The target is an FMN-binding protein from Nitrospina.

Target sequence: MLKKYFLAALLVLFSTGTSMNPAWGHVTPNVRLHTIREVVRQLLPTGKLFVKEVTLTPQQKARLQALDNWDTRTDHFKFYISRDENNRLQRVVTTMIEFTPHGFLVMAVALDANGKIQEAMLTDIQSEPLTWVDPVLKSAFIQEFQGKDSSMSLTLEPKWIKSFTGISQSFALSIANSVKKSAQLFDVVFK

Starting binder sequence: MTAEERYKSRKPGVEYPYDPDKDDAEDLFLEDKIREARDFMRSGGRAIAFLRWLKRTLKFFFGLR

A model of the two together, with the target as the first chain:
């Protein structure tokens, strides 16, 4: 099993290496799976709704940059927030861009007031990687982030290793990283 | 006020009431971020993304099992 995935990683390496031709800078079109309005309606179904822009302080940026998996370049983020009737924080939604050699994807991630993941959705992806991500989207993989937080491991459970093959496993890990980063961002901004 | 004007007038750190049925300014923010992401990928960001992906993939295969 592990030898197969090592060989798959090498094949992807060779594929990426051959893309150093004149088409190196080519980026396939963005495919919108969900609008922000759809995301907010699904992920923040109750409560009073707010939007908040945050520019990370140098201290917040340093806390995130110290994390192994934090590779996000921007320090400017937007949060969609629900509050209950007593103005207590109920949920926070943010979008997180994850870059891969084959394009980028955007996850919307909902967290509760304690930084626990409630739900996540893929909102945007480049057209080229979509066929590799489709098996992940049609599975329960993303739903199983529920209840996890910023301490989650970036690993695949055996059932997902068996269910996803080749580059689809790599994209599942990329999705997991975007979800973990969203929880890490929450901890730095809201805790 | 236009969607663009509302987007540009918001101050960092302030919570503004939001209605997804009436407010389309948020489309501009995400569109800006997607444009920046595409520009990054076109300007050599694919190579950077490959190295980060390779590090994470090798860590997965060799360091976490």
């Amino acid at each position: 099993m592990l030898k197969k995935y090592f060989l798959a990683a090498l094949l992807v390496l060779f594929s990426t290496g051959t893309s150093m031709n004149p088409a190196w800078g080519h980026v396939t079109p963005n495919v919108r799976l969900h609008t922000i309005r759809e995301v907010v309606r699904q992920l923040l179904p109750t409560g009073k709704l707010f939007v908040k822009e945050v520019t990370l302080t140098p201290q917040q940026k340093a806390r995130l940059q110290a994390l192994d998996n934090w590779d996000t370049r921007t320090d400017h983020f937007k949060f969609y927030i629900s509050r209950d009737e007593n103005n207590r924080l109920q949920r926070v939604v943010t979008t997180m861009i994850e870059f891969t050699p084959h394009g980028f994807l955007v996850m919307a991630v909902a967290l509760d007031a304690n930084g626990k993941i409630q739900e996540a959705m893929l909102t945007d992806i480049q057209s080229e990687p979509l066929t590799w991500v489709d098996p992940v989207l049609k599975s329960a993989f993303i739903q199983e982030f529920q209840g996890k937080d910023s301490s989650m491991s970036l690993t695949l459970e055996p059932k997902w290793i068996k269910s996803f093959t080749g580059i689809s496993q790599s994209f599942a890990l990329s999705i997991a990283n975007s979800v973990k980063k969203s929880a890490q961002l929450f901890d730095v901004v809201f805790k | 006020m236009t969607a663009e004007e509302r987007y540009k007038s918001r101050k960092p750190g302030v919570e503004y009431p939001y209605d997804p049925d009436k407010d389309d300014a948020e489309d501009l923010f995400l569109e800006d971020k997607i444009r920046e992401a595409r520009d990054f990928m076109r300007s050599g960001g694919r190579a950077i993304a490959f190295l980060r992906w390779l590090k994470r993939t090798l860590k997965f295969f060799f360091g976490l099992r």

The structures and effects described here are computed from a structural model and, though plausible, have not been checked by experiment.

## Variant 1: Phe29, Met41 and Leu64

The binder takes arginine in place of Phe29, phenylalanine in place of Met41 and isoleucine in place of Leu64. In its second helix, Phe29 lies against target His76 and Lys78, and Met41 against target Phe99 and Gly103. Leu64, in the tail, has no lasting partner.

Predicted affinity is about the same, so the starting design remains the reference, the design to beat. Arg29 forms a salt bridge with target Glu53 but sits near the like charge of Lys78, Phe41 keeps methionine's partners, and Ile64 stays free. Gains and losses may be cancelling.

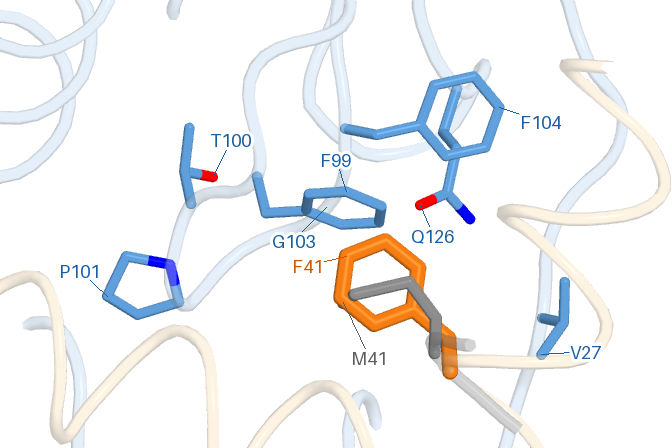
Phenylalanine in place of binder Met41 near target Phe99, Gly103 and Phe104, with the old side chain gray, the new one orange and target residues blue. Throughout, dashed lines are the polar contacts of just the one model drawn; the text follows the consensus of the predictions, so the two can differ.

## Variant 2: Ala47

Methionine goes in place of Ala47, a residue of the binder's third helix that only grazes target Trp24.

The mutation is predicted to be tolerated, with no real gain, and is not kept. Met47 does settle against Trp24, but this extra hydrophobic contact seems to be worth little.

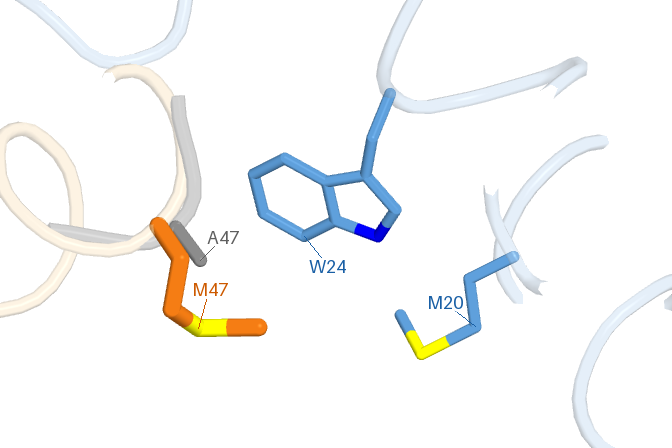
Methionine in place of binder Ala47, with target Met20 and Trp24.

## Variant 3: Arg38, Leu58 and Arg65

This binder has threonine in place of Arg38, isoleucine in place of Leu58 and phenylalanine in place of Arg65. Of these, only Arg38, in the second helix, holds the target, touching Val27 and Phe104 and hydrogen-bonding to the backbone of Thr28.

The modelled interaction is essentially unchanged, and the reference stands. Thr38 retains just the contact with target Val27, while the other two still find no partner. Arginine's longer reach appears dispensable, at least in this combination.

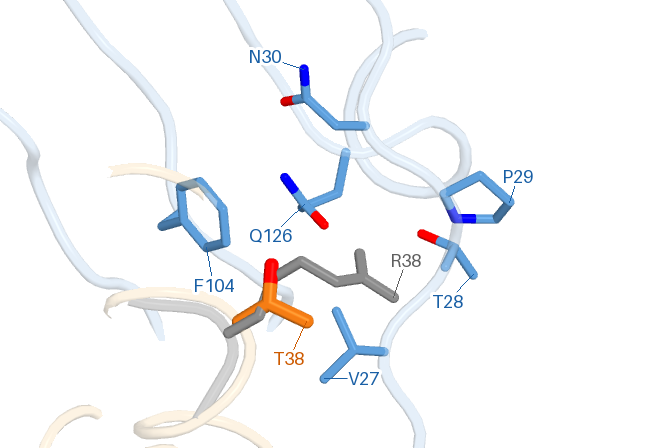
Threonine in place of binder Arg38, with target Val27, Thr28 and Phe104.

## Variant 4: Met41

Here the only mutation is leucine in place of binder Met41, which rests on target Phe99 and Gly103.

Predicted affinity is higher, and this variant becomes the reference. Leu41 keeps both partners and adds target Phe104. Its forked, nonpolar tip probably fits this aromatic patch more snugly than the flexible methionine does. Contacts also shift elsewhere, with binder Phe29 meeting target Glu53, so the benefit may not be wholly local.

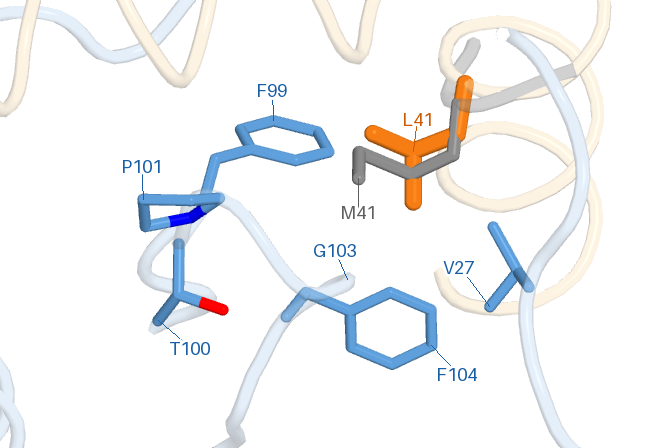
Leucine in place of binder Met41, with target Phe99, Gly103 and Phe104.

## Variant 5: Leu41

Isoleucine is tried in place of the binder's new Leu41, which touches target Phe99, Gly103 and Phe104.

This is a poorer predicted binder, so leucine stays. Ile41 loses target Phe104, the contact that methionine and phenylalanine also lacked. Isoleucine is the same size as leucine but branches nearer the backbone, which suggests that this site asks for a particular shape as well as hydrophobicity.

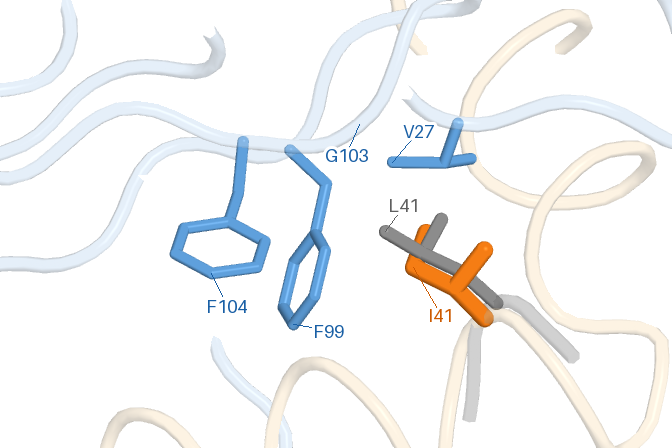
Isoleucine in place of binder Leu41, with target Phe99, Gly103 and Phe104.

## Variant 6: Asp21

The mutation is glutamate in place of Asp21, which forms a salt bridge from the binder's long loop to target Arg41.

Predicted affinity hardly moves, and aspartate is retained. Glu21 makes the same bridge, the flexible arginine presumably accommodating an acid of either length.

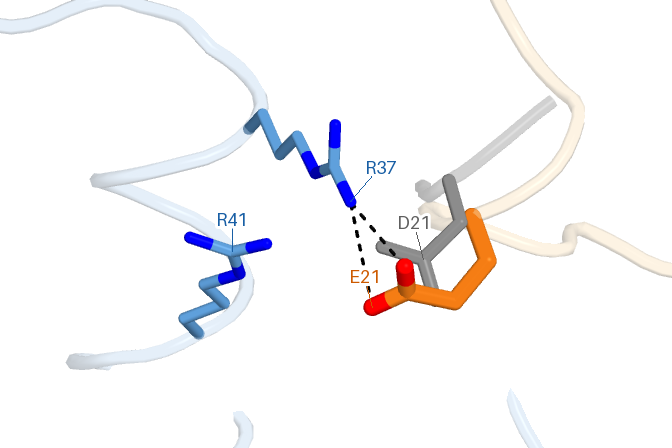
Glutamate in place of binder Asp21, with target Arg37 and Arg41.

## Variant 7: Arg42

Proline goes in place of Arg42, late in the binder's second helix. In the reference this arginine has no persistent contact with the target.

The modelled interaction gets weaker, and the mutation is dropped. Pro42 makes no contact either, but neighbouring Leu41 loses target Gly103, and binder Phe29 loses target Glu53 and Phe77. Proline cannot donate a helical backbone hydrogen bond, so it likely disturbs the helix that presents these residues.

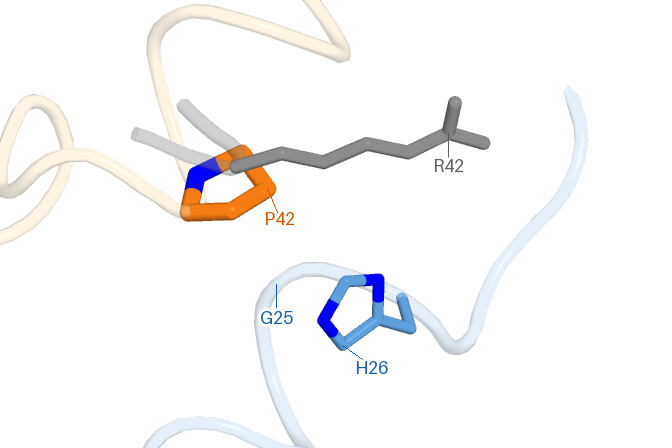
Proline in place of binder Arg42, with target Gly25 and His26.

## Variant 8: Lys33

The binder receives leucine in place of Lys33, a second-helix residue that hydrogen-bonds to target Thr74.

The substitution is predicted to be damaging and is not carried forward. Leu33 gains a contact with target Ile97 but cannot make the hydrogen bond, and binder Phe29 slips off target Glu53 and His76. A polar side chain may suit the surface around Thr74 better than a purely hydrophobic one.

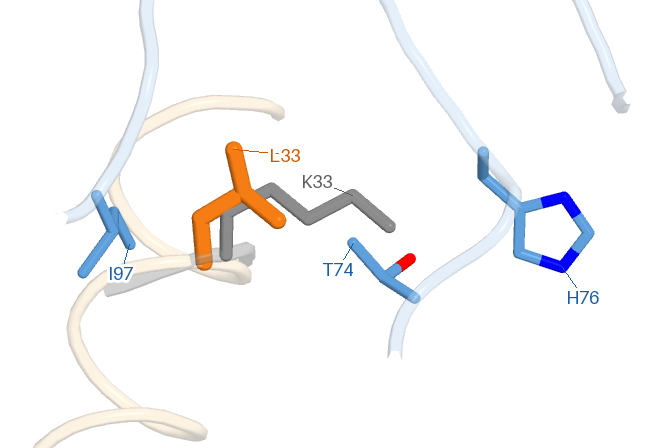
Leucine in place of binder Lys33, with target Thr74, His76 and Ile97.

## Variant 9: Lys59

Arginine is put in place of Lys59, which sits in the binder's third helix and just brushes target Asp68.

The result is an equally good predicted binder, leaving the reference as it is. Arg59 lies against Asp68 and forms a salt bridge with it. Such a pair may earn little if it has to compete with water.

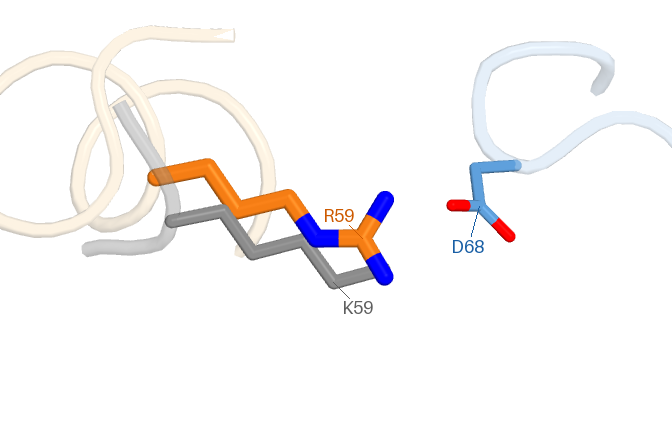
Arginine in place of binder Lys59, with target Asp68.

## Variant 10: Lys33, Ile34 and Thr57

This variant combines glutamine in place of Lys33, methionine in place of Ile34 and asparagine in place of Thr57. In the binder's second helix, Lys33 hydrogen-bonds to target Thr74 and Ile34 touches target Phe104. Thr57, in the third, skims target Leu7 and Leu10.

The combination is predicted to be advantageous, and all three mutations enter the reference. Met34 spans target Phe104, Val106 and Asp124, and Asn57 meets target Leu173. Gln33 stays polar but only lightly touches target Thr74, His76 and Ile97, so the lysine's hydrogen bond is apparently not essential. Fuller packing is a plausible explanation, though no single mutation can take the credit.

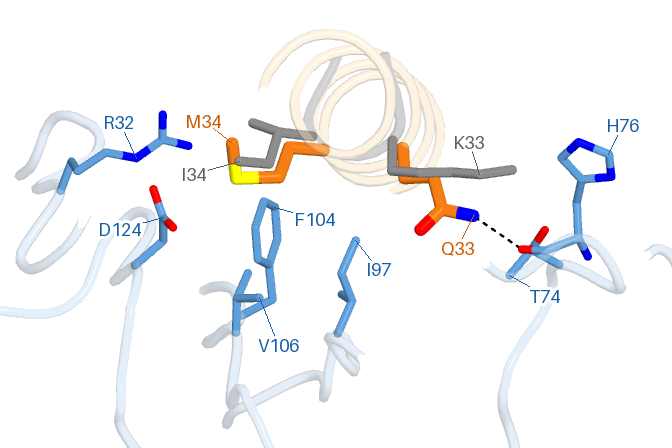
Methionine in place of binder Ile34 and glutamine in place of Lys33, with target Thr74, His76, Ile97, Phe104, Val106 and Asp124.

## Variant 11: Glu26, Phe29 and Phe62

The binder gets methionine in place of Glu26, glutamate in place of Phe29 and valine in place of Phe62. Glu26, in the second helix, has no stable partner in this model, while Phe29 covers target Glu53, His76, Phe77 and Lys78. Phe62, in the third helix, touches target Lys3 and Leu7.

Together they are predicted to be neutral, and none is kept. Met26 grazes target Ile36, Glu29 holds on to target His76 and Lys78, and Val62 loses contact. As in variant 1, position 29 seems able to do without an aromatic ring.

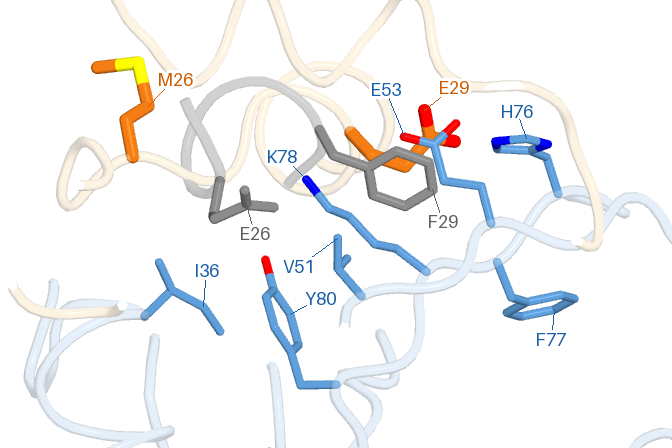
Glutamate in place of binder Phe29 and methionine in place of Glu26, with target Ile36, Glu53, His76, Phe77 and Lys78.

## Variant 12: Arg10, Gly13 and Phe50

The mutations are tryptophan in place of Arg10, serine in place of Gly13 and leucine in place of Phe50. In the binder's long loop, Arg10 touches target Val51, close to the like charge of Lys78, and Gly13 makes a backbone hydrogen bond with target Glu53. Binder Phe50, in the third helix, contacts target Leu13, Phe14 and Pro101.

The modelled interaction is neither stronger nor weaker, so the reference holds. Trp10 finds no partner, and Leu50 keeps target Phe14 and Pro101. Ser13 loses the hydrogen bond, but binder Pro12 and Val14 now pair with the backbone of target Thr55 and Glu53, which probably compensates.

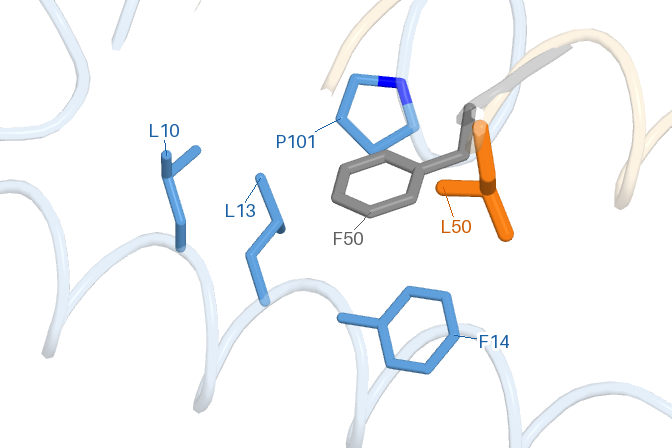
Leucine in place of binder Phe50, with target Leu13, Phe14 and Pro101.

## Variant 13: Glu4

Leucine goes in place of Glu4, in the binder's first helix, where it does not engage the target.

This is a better predicted binder and takes over as the reference. Leu4 does not engage the target either, and binder Phe61 even loses target Leu173, so the contacts do not explain the gain. An effect on the binder's own fold is possible.

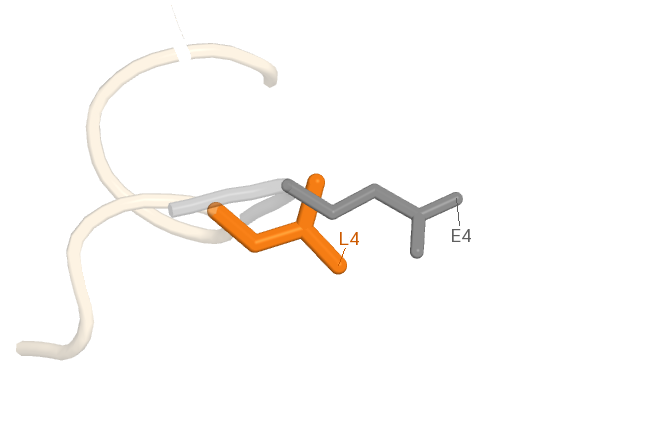
Leucine in place of binder Glu4, with no target residue near enough to be drawn.

## Variant 14: Tyr18

Isoleucine is introduced in place of Tyr18. From the binder's long loop, this tyrosine nestles among target Val40, Leu49, Phe50, Val51 and Tyr80, and its backbone hydrogen-bonds to that of Leu49.

Predicted affinity is lower, and tyrosine stays. Ile18 preserves the backbone bond and most of the packing but falls short of target Val40. The long aromatic side chain probably bridges the target's strands and adjacent helix in a way that isoleucine cannot.

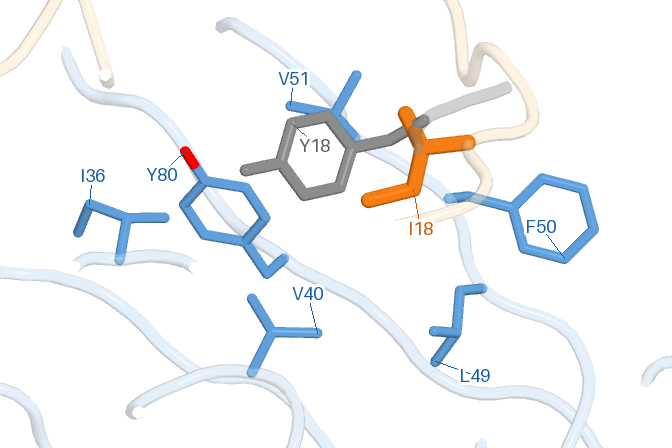
Isoleucine in place of binder Tyr18, with target Val40, Leu49, Phe50, Val51 and Tyr80.

## Variant 15: Asn57

Next comes tryptophan in place of binder Asn57, which now makes only glancing contact with target Leu173.

The mutation is predicted to be damaging, so asparagine remains. Trp57 spreads over target Gln169, Ser170 and Leu173, while binder Leu30 loses target Val106. The added contacts do not account for the decline; perhaps the bulky ring shifts the binder's seating where threonine and asparagine fit easily.

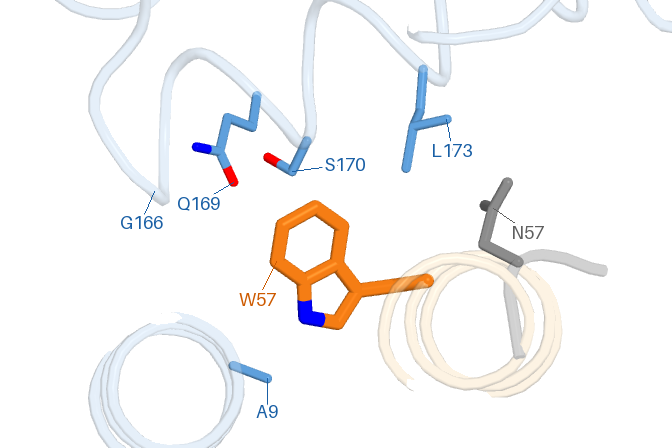
Tryptophan in place of binder Asn57, with target Gln169, Ser170 and Leu173.

## Variant 16: Met34

This binder carries asparagine in place of Met34, which lies across target Phe104, Val106 and Asp124.

The modelled interaction gets weaker, and methionine is retained. Asn34 still touches Phe104 and hydrogen-bonds to Asp124, but both it and binder Leu30 lose target Val106. One hydrogen bond likely fails to repay the loss of nonpolar cover over this largely hydrophobic patch.

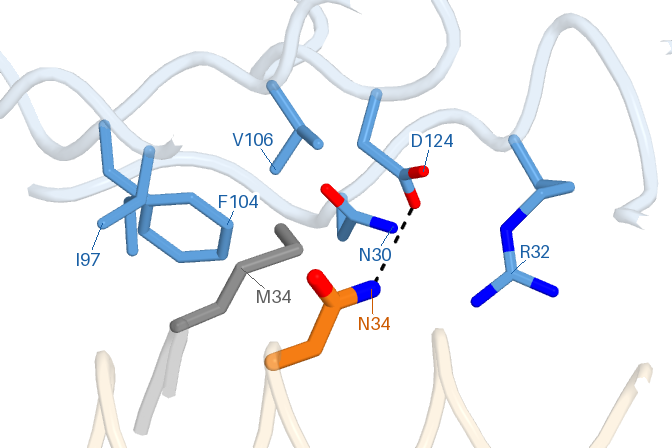
Asparagine in place of binder Met34, with target Phe104, Val106 and Asp124.

## Variant 17: Trp53

Histidine goes in place of Trp53, whose ring extends from the binder's third helix onto target Pro101 and Ser170.

The variant is a poorer predicted binder and is set aside. His53 keeps both partners, adds target Thr100, and hydrogen-bonds to target Ser170 and Ser174. Tryptophan's broad hydrophobic face is probably worth more here than bonds to serines that water could satisfy equally well.

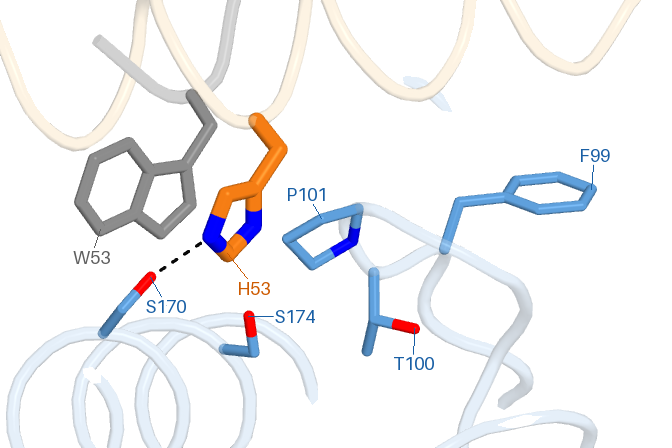
Histidine in place of binder Trp53, with target Thr100, Pro101, Ser170 and Ser174.

## Variant 18: Glu26, Glu31 and Arg46

The binder takes glutamine in place of Glu26, aspartate in place of Glu31 and glutamate in place of Arg46. In its second helix, Glu26 now forms a salt bridge with target Lys78, despite the nearby negative charge of Glu53, and Glu31 forms one with target Arg32. Arg46, in the third helix, hydrogen-bonds to the backbone of target His102.

Predicted affinity is lower, and the reference is unchanged. Gln26 trades its bridge for hydrogen bonds to target Lys78 and Tyr80, Asp31 keeps its bridge, and Glu46 loses contact. Since methionine was tolerated at position 26 in variant 11, the charge reversal at 46 is a reasonable suspect, but it is not tested alone.

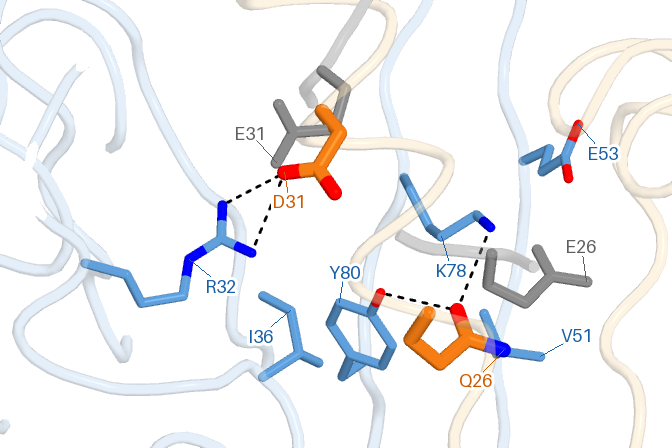
Glutamine in place of binder Glu26 and aspartate in place of Glu31, with target Arg32, Glu53, Lys78 and Tyr80.

## What the predictions favor

The best design is variant 13, carrying Leu4, Gln33, Met34, Leu41 and Asn57. Its predicted affinity is far higher than that of the starting binder, and its interface is modelled with confidence.

Final binder sequence: MTALERYKSRKPGVEYPYDPDKDDAEDLFLEDQMREARDFLRSGGRAIAFLRWLKRNLKFFFGLR

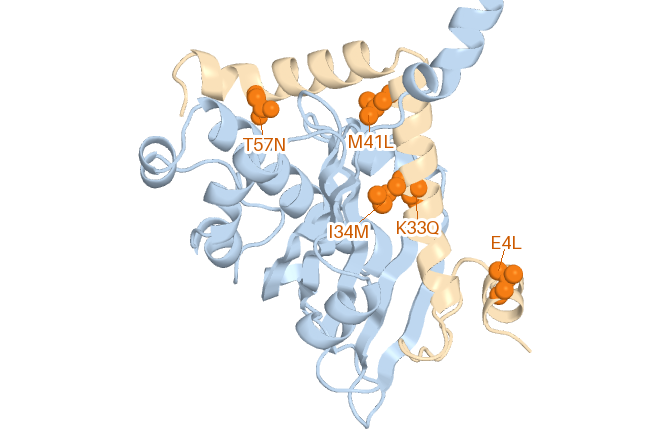
The final complex, with the target pale blue, the binder pale orange and the side chains that differ from the start as orange spheres.

The predictions favor well-fitted hydrophobic side chains over the target's Phe99, Phe104 and Val106: leucine at binder position 41 and methionine at 34. They also favor large aromatics at two other anchors, binder Tyr18 between target Val40 and the strand containing Leu49, and binder Trp53 against target Pro101 and Ser170.

Around these, the binder's loop pairs backbone to backbone with target Leu49, Val51 and Glu53. Acidic binder residues at 15, 21 and 31 meet target arginines, and binder Arg56 meets target Asp71 and Glu98, although none of these charges is removed to test its worth. Binder position 33 seems to suit a polar residue, and Arg46 is prudently kept. Leucine at 4 is favored for reasons the interface does not reveal.

In the binder, the predictions argue against isoleucine at 18 or 41, proline at 42, leucine at 33, tryptophan at 57, and giving up hydrophobic surface for hydrogen bonds at 34 or 53. Extra contacts at 47 and 59 bring no predicted gain, so fit at the anchors appears to matter more than simply touching more of the target.